# Redesigning a minibinder against a Thermococcus DUF4258 protein

The target is a DUF4258 domain-containing protein from Thermococcus, and the sequence used here may be just one domain of it. Its site combines a β-strand, a helix near the N-terminus and a stretch of loop and helix near the C-terminus.

Target sequence: MDFTKFVAMLRSKSISDVTVTPHCGYRLQVRGIPKGLVKELLYNPQGLRGVIQQAPEGRFKLYYAYTEDKDLIIIVDARHVKSKLKLTVVTVFPQPSKRRTKVKEYGGEE

The starting minibinder, 67 residues long: MKIFVFIARDSRGRVRQYVVILPDDGFFLFPRAKSLREARRIARKLRRMFGGRIFTRNVPNEAVKEQ

This is the structural model for those sequences.
Amino acid sequence: MDFTKFVAMLRSKSISDVTVTPHCGYRLQVRGIPKGLVKELLYNPQGLRGVIQQAPEGRFKLYYAYTEDKDLIIIVDARHVKSKLKLTVVTVFPQPSKRRTKVKEYGGEE
Amino acid sequence: MKIFVFIARDSRGRVRQYVVILPDDGFFLFPRAKSLREARRIARKLRRMFGGRIFTRNVPNEAVKEQ
Repeated sequence: MDFTKFVAMLRSKSISDVTVTPHCGYRLQVRGIPKGLVKELLYNPQGLRGVIQQAPEGRFKLYYAYTEDKDLIIIVDARHVKSKLKLTVVTVFPQPSKRRTKVKEYGGEE
Repeated sequence: MKIFVFIARDSRGRVRQYVVILPDDGFFLFPRAKSLREARRIARKLRRMFGGRIFTRNVPNEAVKEQ
């Protein structure tokens, strides 16, 4: 799946379906992360902070604002079906947001 | 809007990756490219979608290293 097309479709809210695997759902429960929050973040791109393509077949690592000092990382498999995205959530975990801010230091601010 | 093509080098000066970034309100980390040509192609697609200018910068790989 094309990276720039995926990003455009995600930001335009062109998602028809979000499925969380049973394995991932169990881990969300253990970690105290609401499954509803994960789905809400995917359907609402306002909190999206970053996208990395992990595999050409449509695996994407998504960075969402979560707490003051943490991102929520959501890894999805994406399929393009009938002009919409179908997403399968395979992994979710919190990560210190400090890890992605290093990039801004080299972004050419003057 | 600024679109950056980062040439990420290790401490020995070797190119480890190329990264395309849009540092605005919706800050994004885009996939690593295997070549400068590929990175510039991605940057041009993003410029068509969002407008702006493309800048190329050398950076330490640690600044763009996925963890």

At the start, the binder's third strand pairs with the target's strand through backbone hydrogen bonds, from binder Phe28 to target Arg49 and from binder Phe30 to target Val51. The binder's helix rests against the target's Thr4, Ala8 and Arg11, while its other strands meet the target's Val103, Tyr106 and Gly107.

All structures and binding outcomes here come from computation, and none from experiment. Each candidate makes one replacement in the template, meaning the best design so far, and is compared with it.

## 1. F27D

With F27D, the design is predicted to bind worse. Phe27, on the binder's third strand, only grazes the target's Arg49. An aspartate might seem a good partner for that arginine, but the candidate cannot be placed reliably on the target, so there are no new contacts to interpret.

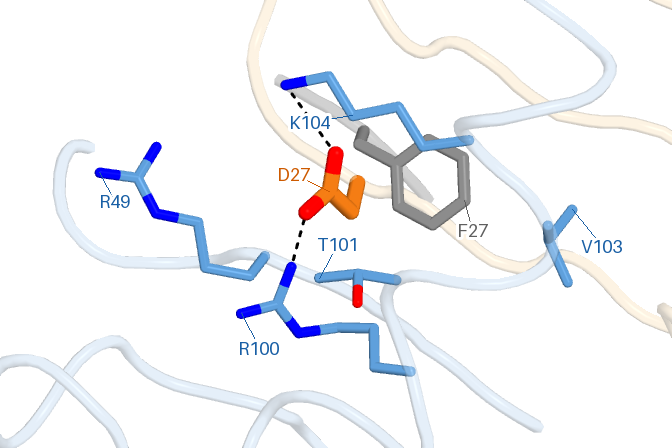
F27D near target Arg49, Arg100 and Val103, with the old side chain in gray, the new one in orange and target residues in blue. These views use one predicted model apiece and draw its polar contacts as dashes; the discussion ignores those that don't recur across predictions.

## 2. P31V

P31V increases predicted affinity, and this candidate becomes the template. Pro31, on the third strand, lies against the target's Phe3; valine keeps that contact and also reaches Gln53. Elsewhere, binder Asp24 gains a salt bridge to target Arg100 and binder Phe27 settles against target Arg49 and Val51, though binder Val59 leaves target Tyr106. Valine suits a β-strand far better than proline does, which may help the whole strand sit well.

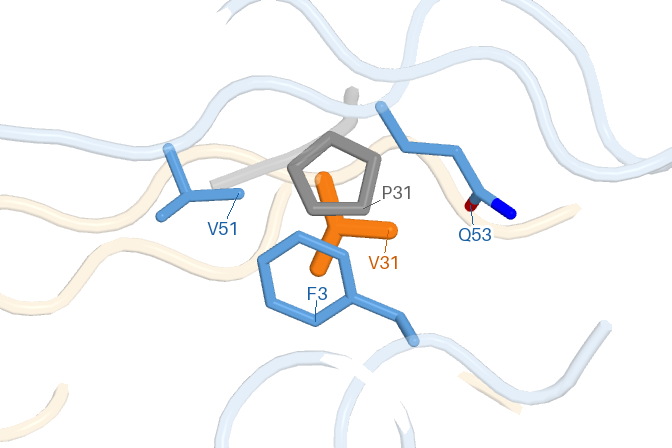
P31V with the target's Phe3, Val51 and Gln53.

## 3. F50Q

Predicted affinity decreases sharply with F50Q. In the template, Phe50 on the binder's helix leans on the target's Arg11, whereas the glutamine version yields no trustworthy arrangement of the complex. An aromatic ring offers a broad face to an arginine side chain, and a flexible, polar glutamine is probably a poor substitute.

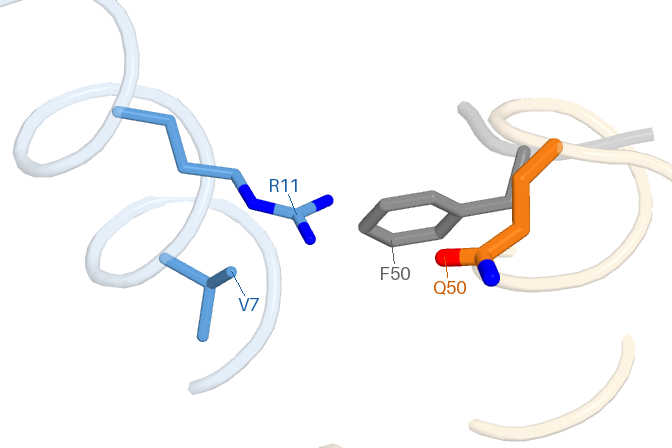
F50Q beside the target's Val7 and Arg11.

## 4. L29F

The L29F candidate is inferior by the score. Leu29 points from the third strand into a hydrophobic patch formed by the target's Phe3, Val7 and Val51, and phenylalanine touches the same residues. Binder Leu46 and Val59 gain contacts, but binder Phe27 loses target Val51. The larger, stiffer ring may fit the patch less comfortably.

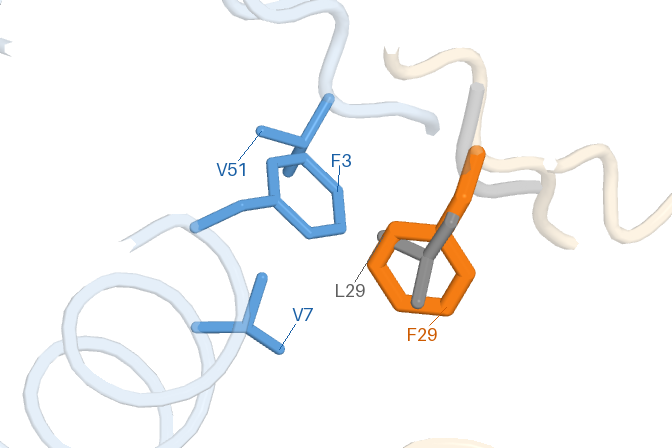
L29F among the target's Phe3, Val7 and Val51.

## 5. F30I

F30I leaves predicted affinity about the same, so the template stays. Both residues make backbone hydrogen bonds to the target's Val51 and Gln53 and rest on Ile52. Isoleucine also reaches target Val103, and binder Pro23 meets target Gly107. In exchange, binder Ile21 loses Val103, and the salt bridges from binder Lys2 to target Glu110 and binder Asp24 to target Arg100 disappear. The gains and losses may cancel.

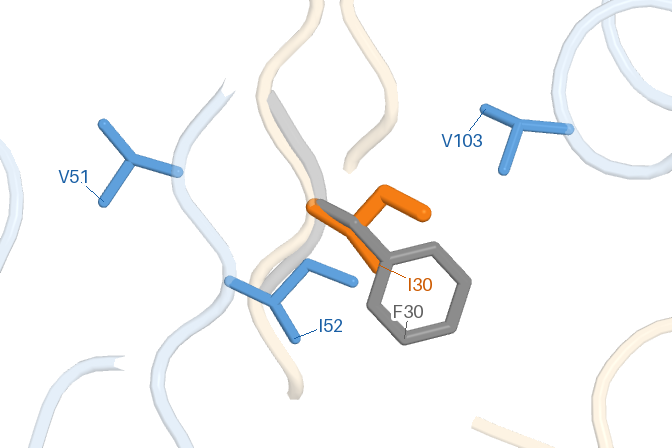
F30I with the target's Val51, Ile52 and Val103.

## 6. D24L

The design carrying D24L is predicted to bind worse. Asp24, on the second strand, forms a salt bridge with the target's Arg100, while leucine finds no lasting partner. Candidate 5 loses that bridge at no net cost, so part of the penalty may come from leaving a hydrophobic side chain exposed.

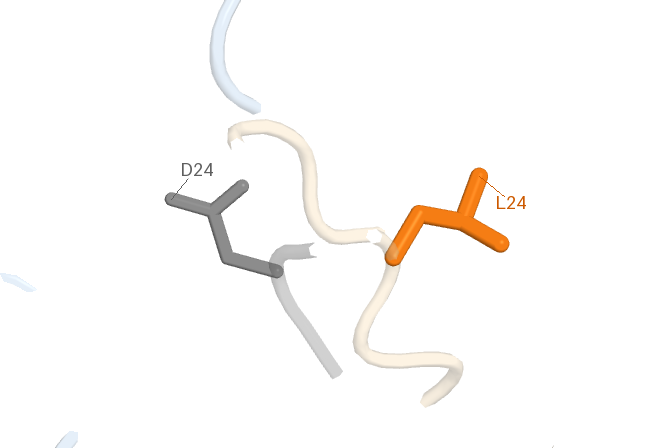
D24L, with the old binder overlaid on the new pose and no target residue near enough to draw.

## 7. R57H

R57H makes little difference to the score and is not kept. Arg57, on the fourth strand, only brushes the target's Glu110, and histidine is similarly peripheral near Gly108 and Glu110. The binder's Asp24 bridge vanishes again, as does the contact of binder Met49 with target Thr4, suggesting that neither is essential.

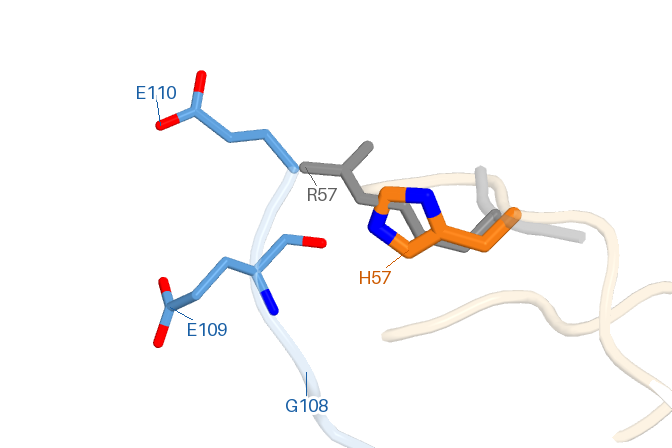
R57H near the target's Gly108, Glu109 and Glu110.

## 8. F30R

The F30R candidate is predicted to bind better, so the template now carries P31V+F30R. Arginine keeps the backbone bonds to the target's Val51 and Gln53 and the contact with Ile52. Elsewhere, binder Lys2 loses its salt bridge and binder Met49 loses target Thr4, so the contacts do not explain the gain. One possibility is that arginine's long stem covers Ile52 while its charged tip stays in water.

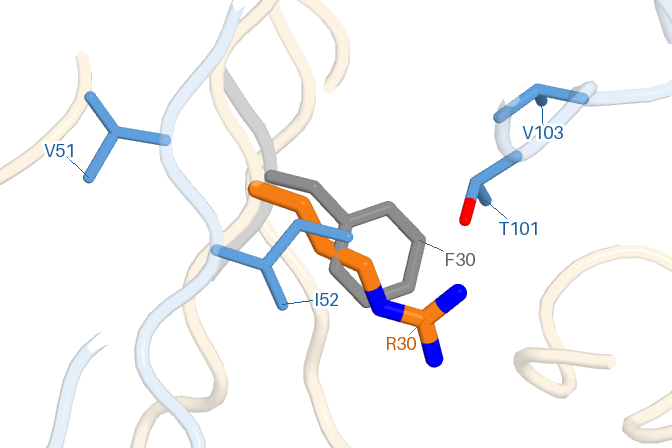
F30R with the target's Val51, Ile52, Thr101 and Val103.

## 9. F27Q

F27Q decreases predicted affinity. In this template, Phe27 spreads along the target's Leu48, Arg49, Gly50 and Val51, while glutamine holds only Arg49. The narrower, polar side chain seems unable to cover the surface that the ring does.

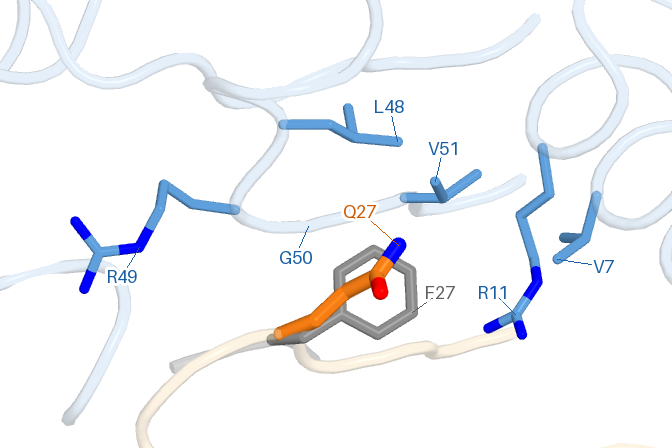
F27Q alongside the target's Leu48, Arg49, Gly50 and Val51.

## 10. F28W

By the score, F28W is inferior to the template. Phe28 bonds through its backbone to the target's Arg49 and Val51 and nestles among Arg49, Gly50, Ile52, Tyr63 and Arg100. Tryptophan preserves all of this except the Ile52 contact. Its bulkier ring probably cannot seat itself in the same way.

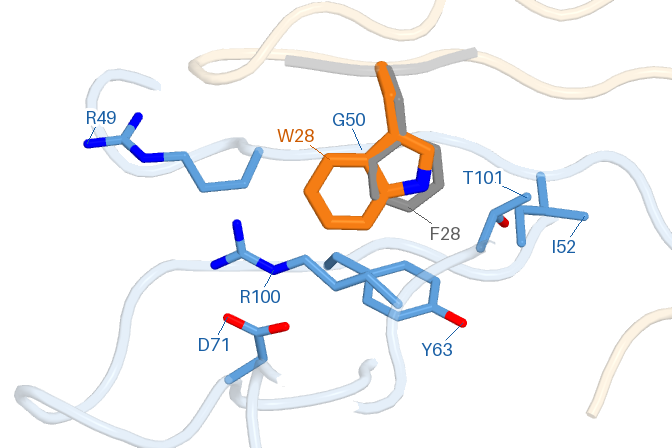
F28W amid the target's Arg49, Gly50, Ile52, Tyr63 and Arg100.

## 11. L29V

After L29V, the binder is predicted to bind worse. Leucine spans the target's Phe3, Val7 and Val51, but the shorter valine reaches only Phe3. Binder Phe27 picks up Val7, evidently without making up the difference. Together with L29F, this suggests that the patch selects for size and shape as well as hydrophobicity.

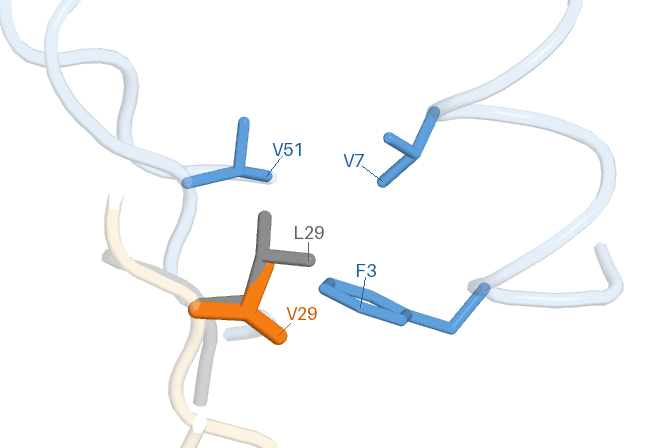
L29V with the target's Phe3, Val7 and Val51.

## 12. I42A

Predicted affinity decreases with I42A. At this position on the binder's helix, isoleucine and alanine both merely skim the target's Thr4, and binder Met49 even regains its contact there. The interface offers no clear explanation. Isoleucine may instead help support the binder's own fold.

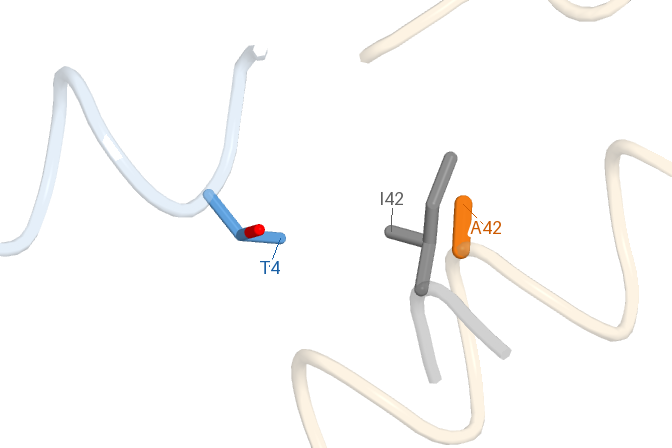
I42A near the target's Thr4.

## 13. F27D

F27D, this time on the P31V+F30R template, is predicted to bind worse. Aspartate leaves the target's Leu48-to-Val51 stretch, making a backbone hydrogen bond with Arg100 and touching Val103. Binder Asp25 also engages Arg100, but binder Phe28 loses its backbone bond to target Arg49 and its contacts with Ile52 and Tyr63. The new polar interactions appear not to repay the disturbed strand pairing.

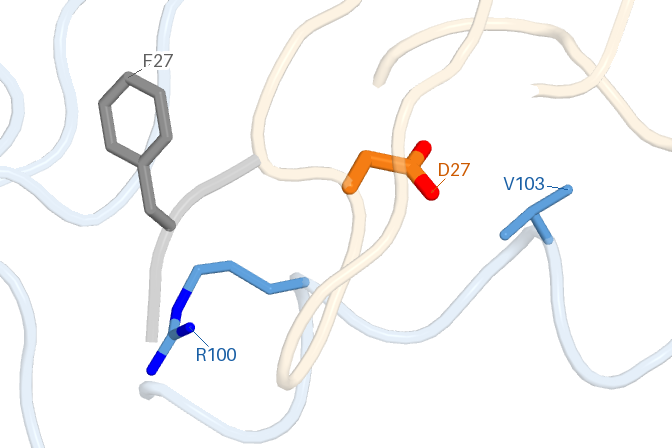
F27D with the target's Arg100 and Val103, the old binder overlaid on the new pose.

## 14. V59L

With V59L, predicted affinity is essentially unchanged, and the template keeps valine. Either side chain, on the fourth strand, rests on the target's Tyr106, so this contact seems to tolerate a little extra bulk. A new salt bridge from binder Arg41 to target Asp2 brings no evident benefit.

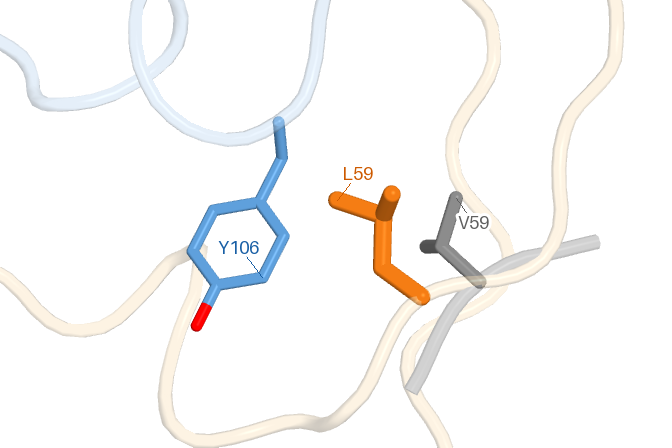
V59L beside the target's Tyr106.

## 15. V31E

The V31E candidate is predicted to bind far worse. Valine touches the target's Phe3 and Gln53, while glutamate keeps only Phe3. Gains elsewhere, including a hydrogen bond from binder Glu66 to target Tyr63, do not rescue it. A likely cost is drawing a negative charge partly out of water beside a hydrophobic ring.

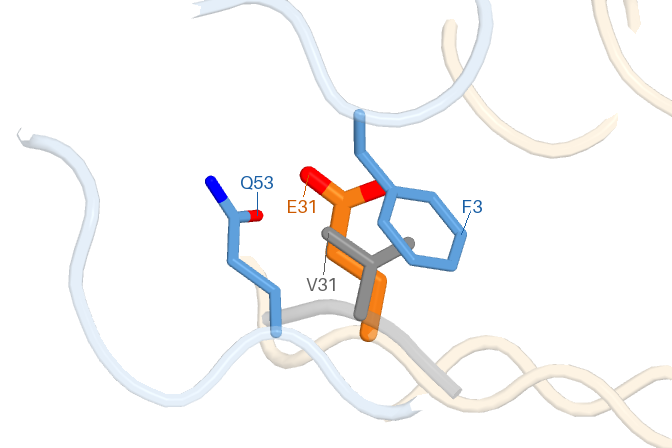
V31E with the target's Phe3 and Gln53.

## 16. R30T

R30T brings a large decrease in predicted affinity. Threonine retains the backbone bonds to the target's Val51 and Gln53 and still meets Ile52. The only contact lost is between binder Met49 and target Val7, which hardly accounts for so large an effect. Threonine is a good strand former, so strand preference alone seems insufficient here.

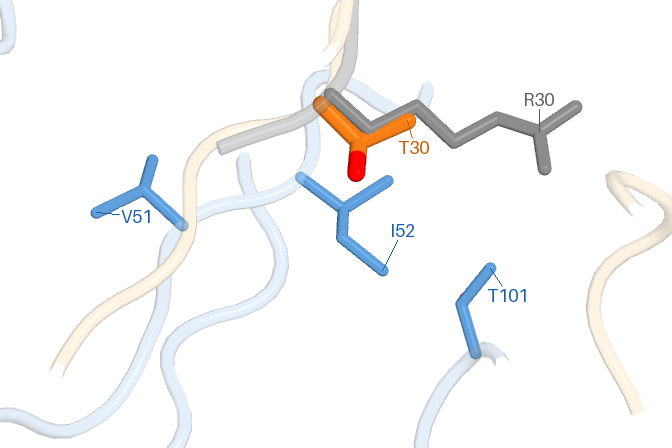
R30T next to the target's Val51, Ile52 and Thr101.

## 17. F27Y

F27Y is inferior by the score. Tyrosine keeps the target's Leu48 and Arg49 but gives up Gly50 and Val51. It differs from phenylalanine only by a hydroxyl, whose need for space or a hydrogen-bond partner may shift the ring.

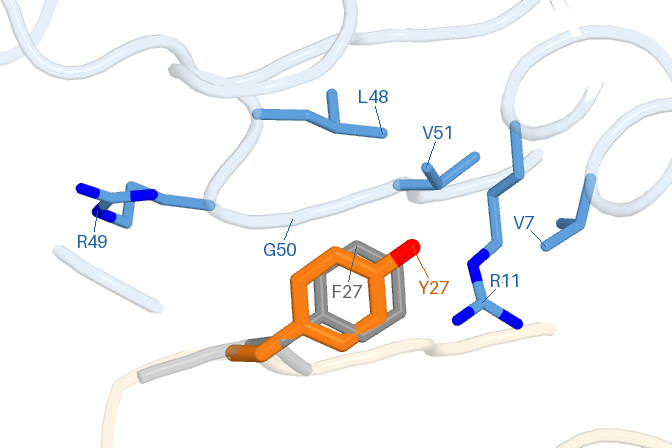
F27Y along the target's Leu48, Arg49, Gly50 and Val51.

## 18. P23L

Predicted affinity increases with P23L, which joins the template. Pro23, on the second strand, has no persistent contact with the target, whereas leucine reaches its Val103. Binder Phe50 also gains target Val7. Extra hydrophobic cover for Val103 is a plausible cause, and removing proline may also ease the strand's backbone.

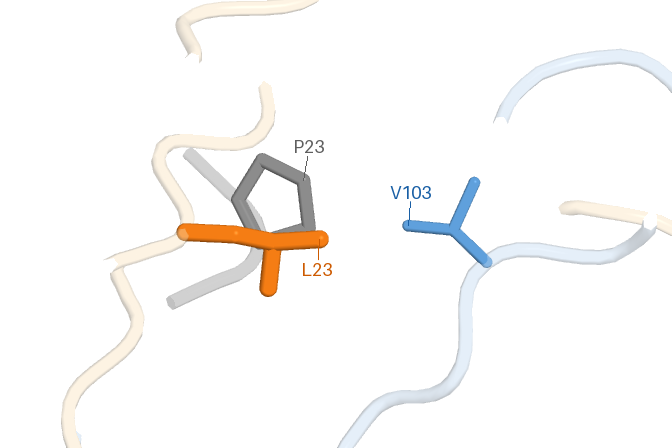
P23L beside the target's Val103.

## 19. R30L

With R30L, the design is predicted to bind worse, so arginine stays. Leucine makes the same backbone bonds to the target's Val51 and Gln53 and the same contact with Ile52, while binder Met49 regains target Thr4. Again the contacts do not reveal why arginine is preferred; its length or charge may matter.

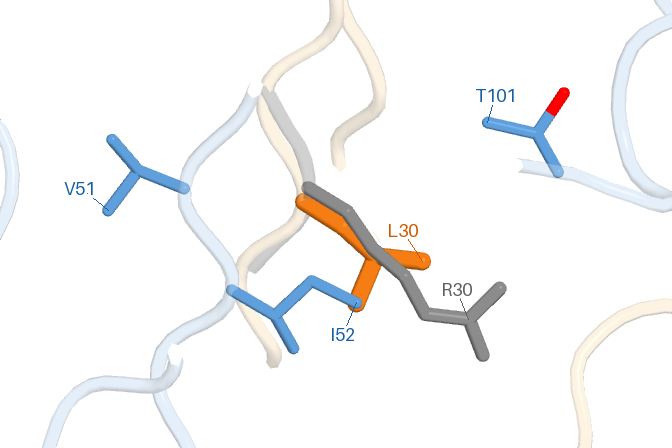
R30L with the target's Val51, Ile52 and Thr101.

## The resulting design

The best design overall is candidate 18, which carries P23L+F30R+P31V. It is predicted to bind far better than the starting minibinder, and its interface is modelled with confidence.

Final sequence: MKIFVFIARDSRGRVRQYVVILLDDGFFLRVRAKSLREARRIARKLRRMFGGRIFTRNVPNEAVKEQ

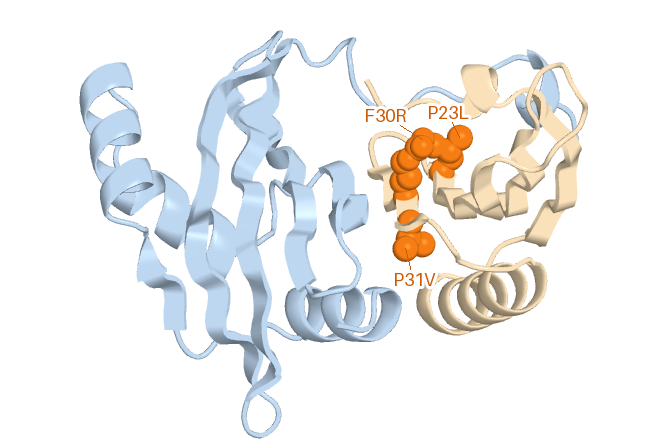
The whole final complex, with the target in pale blue, the binder in pale orange and the side chains from P23L+F30R+P31V as orange spheres.

## What this target wants from a binder

The predictions favor a binder strand that pairs with the target's Arg49, Val51 and Gln53 through the backbone of binder positions 28 and 30. Along that strand, they favor phenylalanine at 27 and 28, leucine at 29 for the target's Phe3, Val7 and Val51 patch, and a compact hydrophobic valine at 31. At 30, arginine does best among the residues tried, for reasons the contacts leave open.

Hydrophobic support on either side is also favored. The binder's helix sets Phe50 against the target's Val7 and Arg11, and binder Leu23 joins Phe6 and Ile21 around target Val103. Binder positions 57 and 59 tolerate the replacements tried.

The predictions argue against more polar side chains at 27, larger rings at 28 or 29, shorter side chains at 29 or 42, and leucine at 24 or 30. Above all, they warn against glutamate at 31, threonine at 30 and glutamine at 50.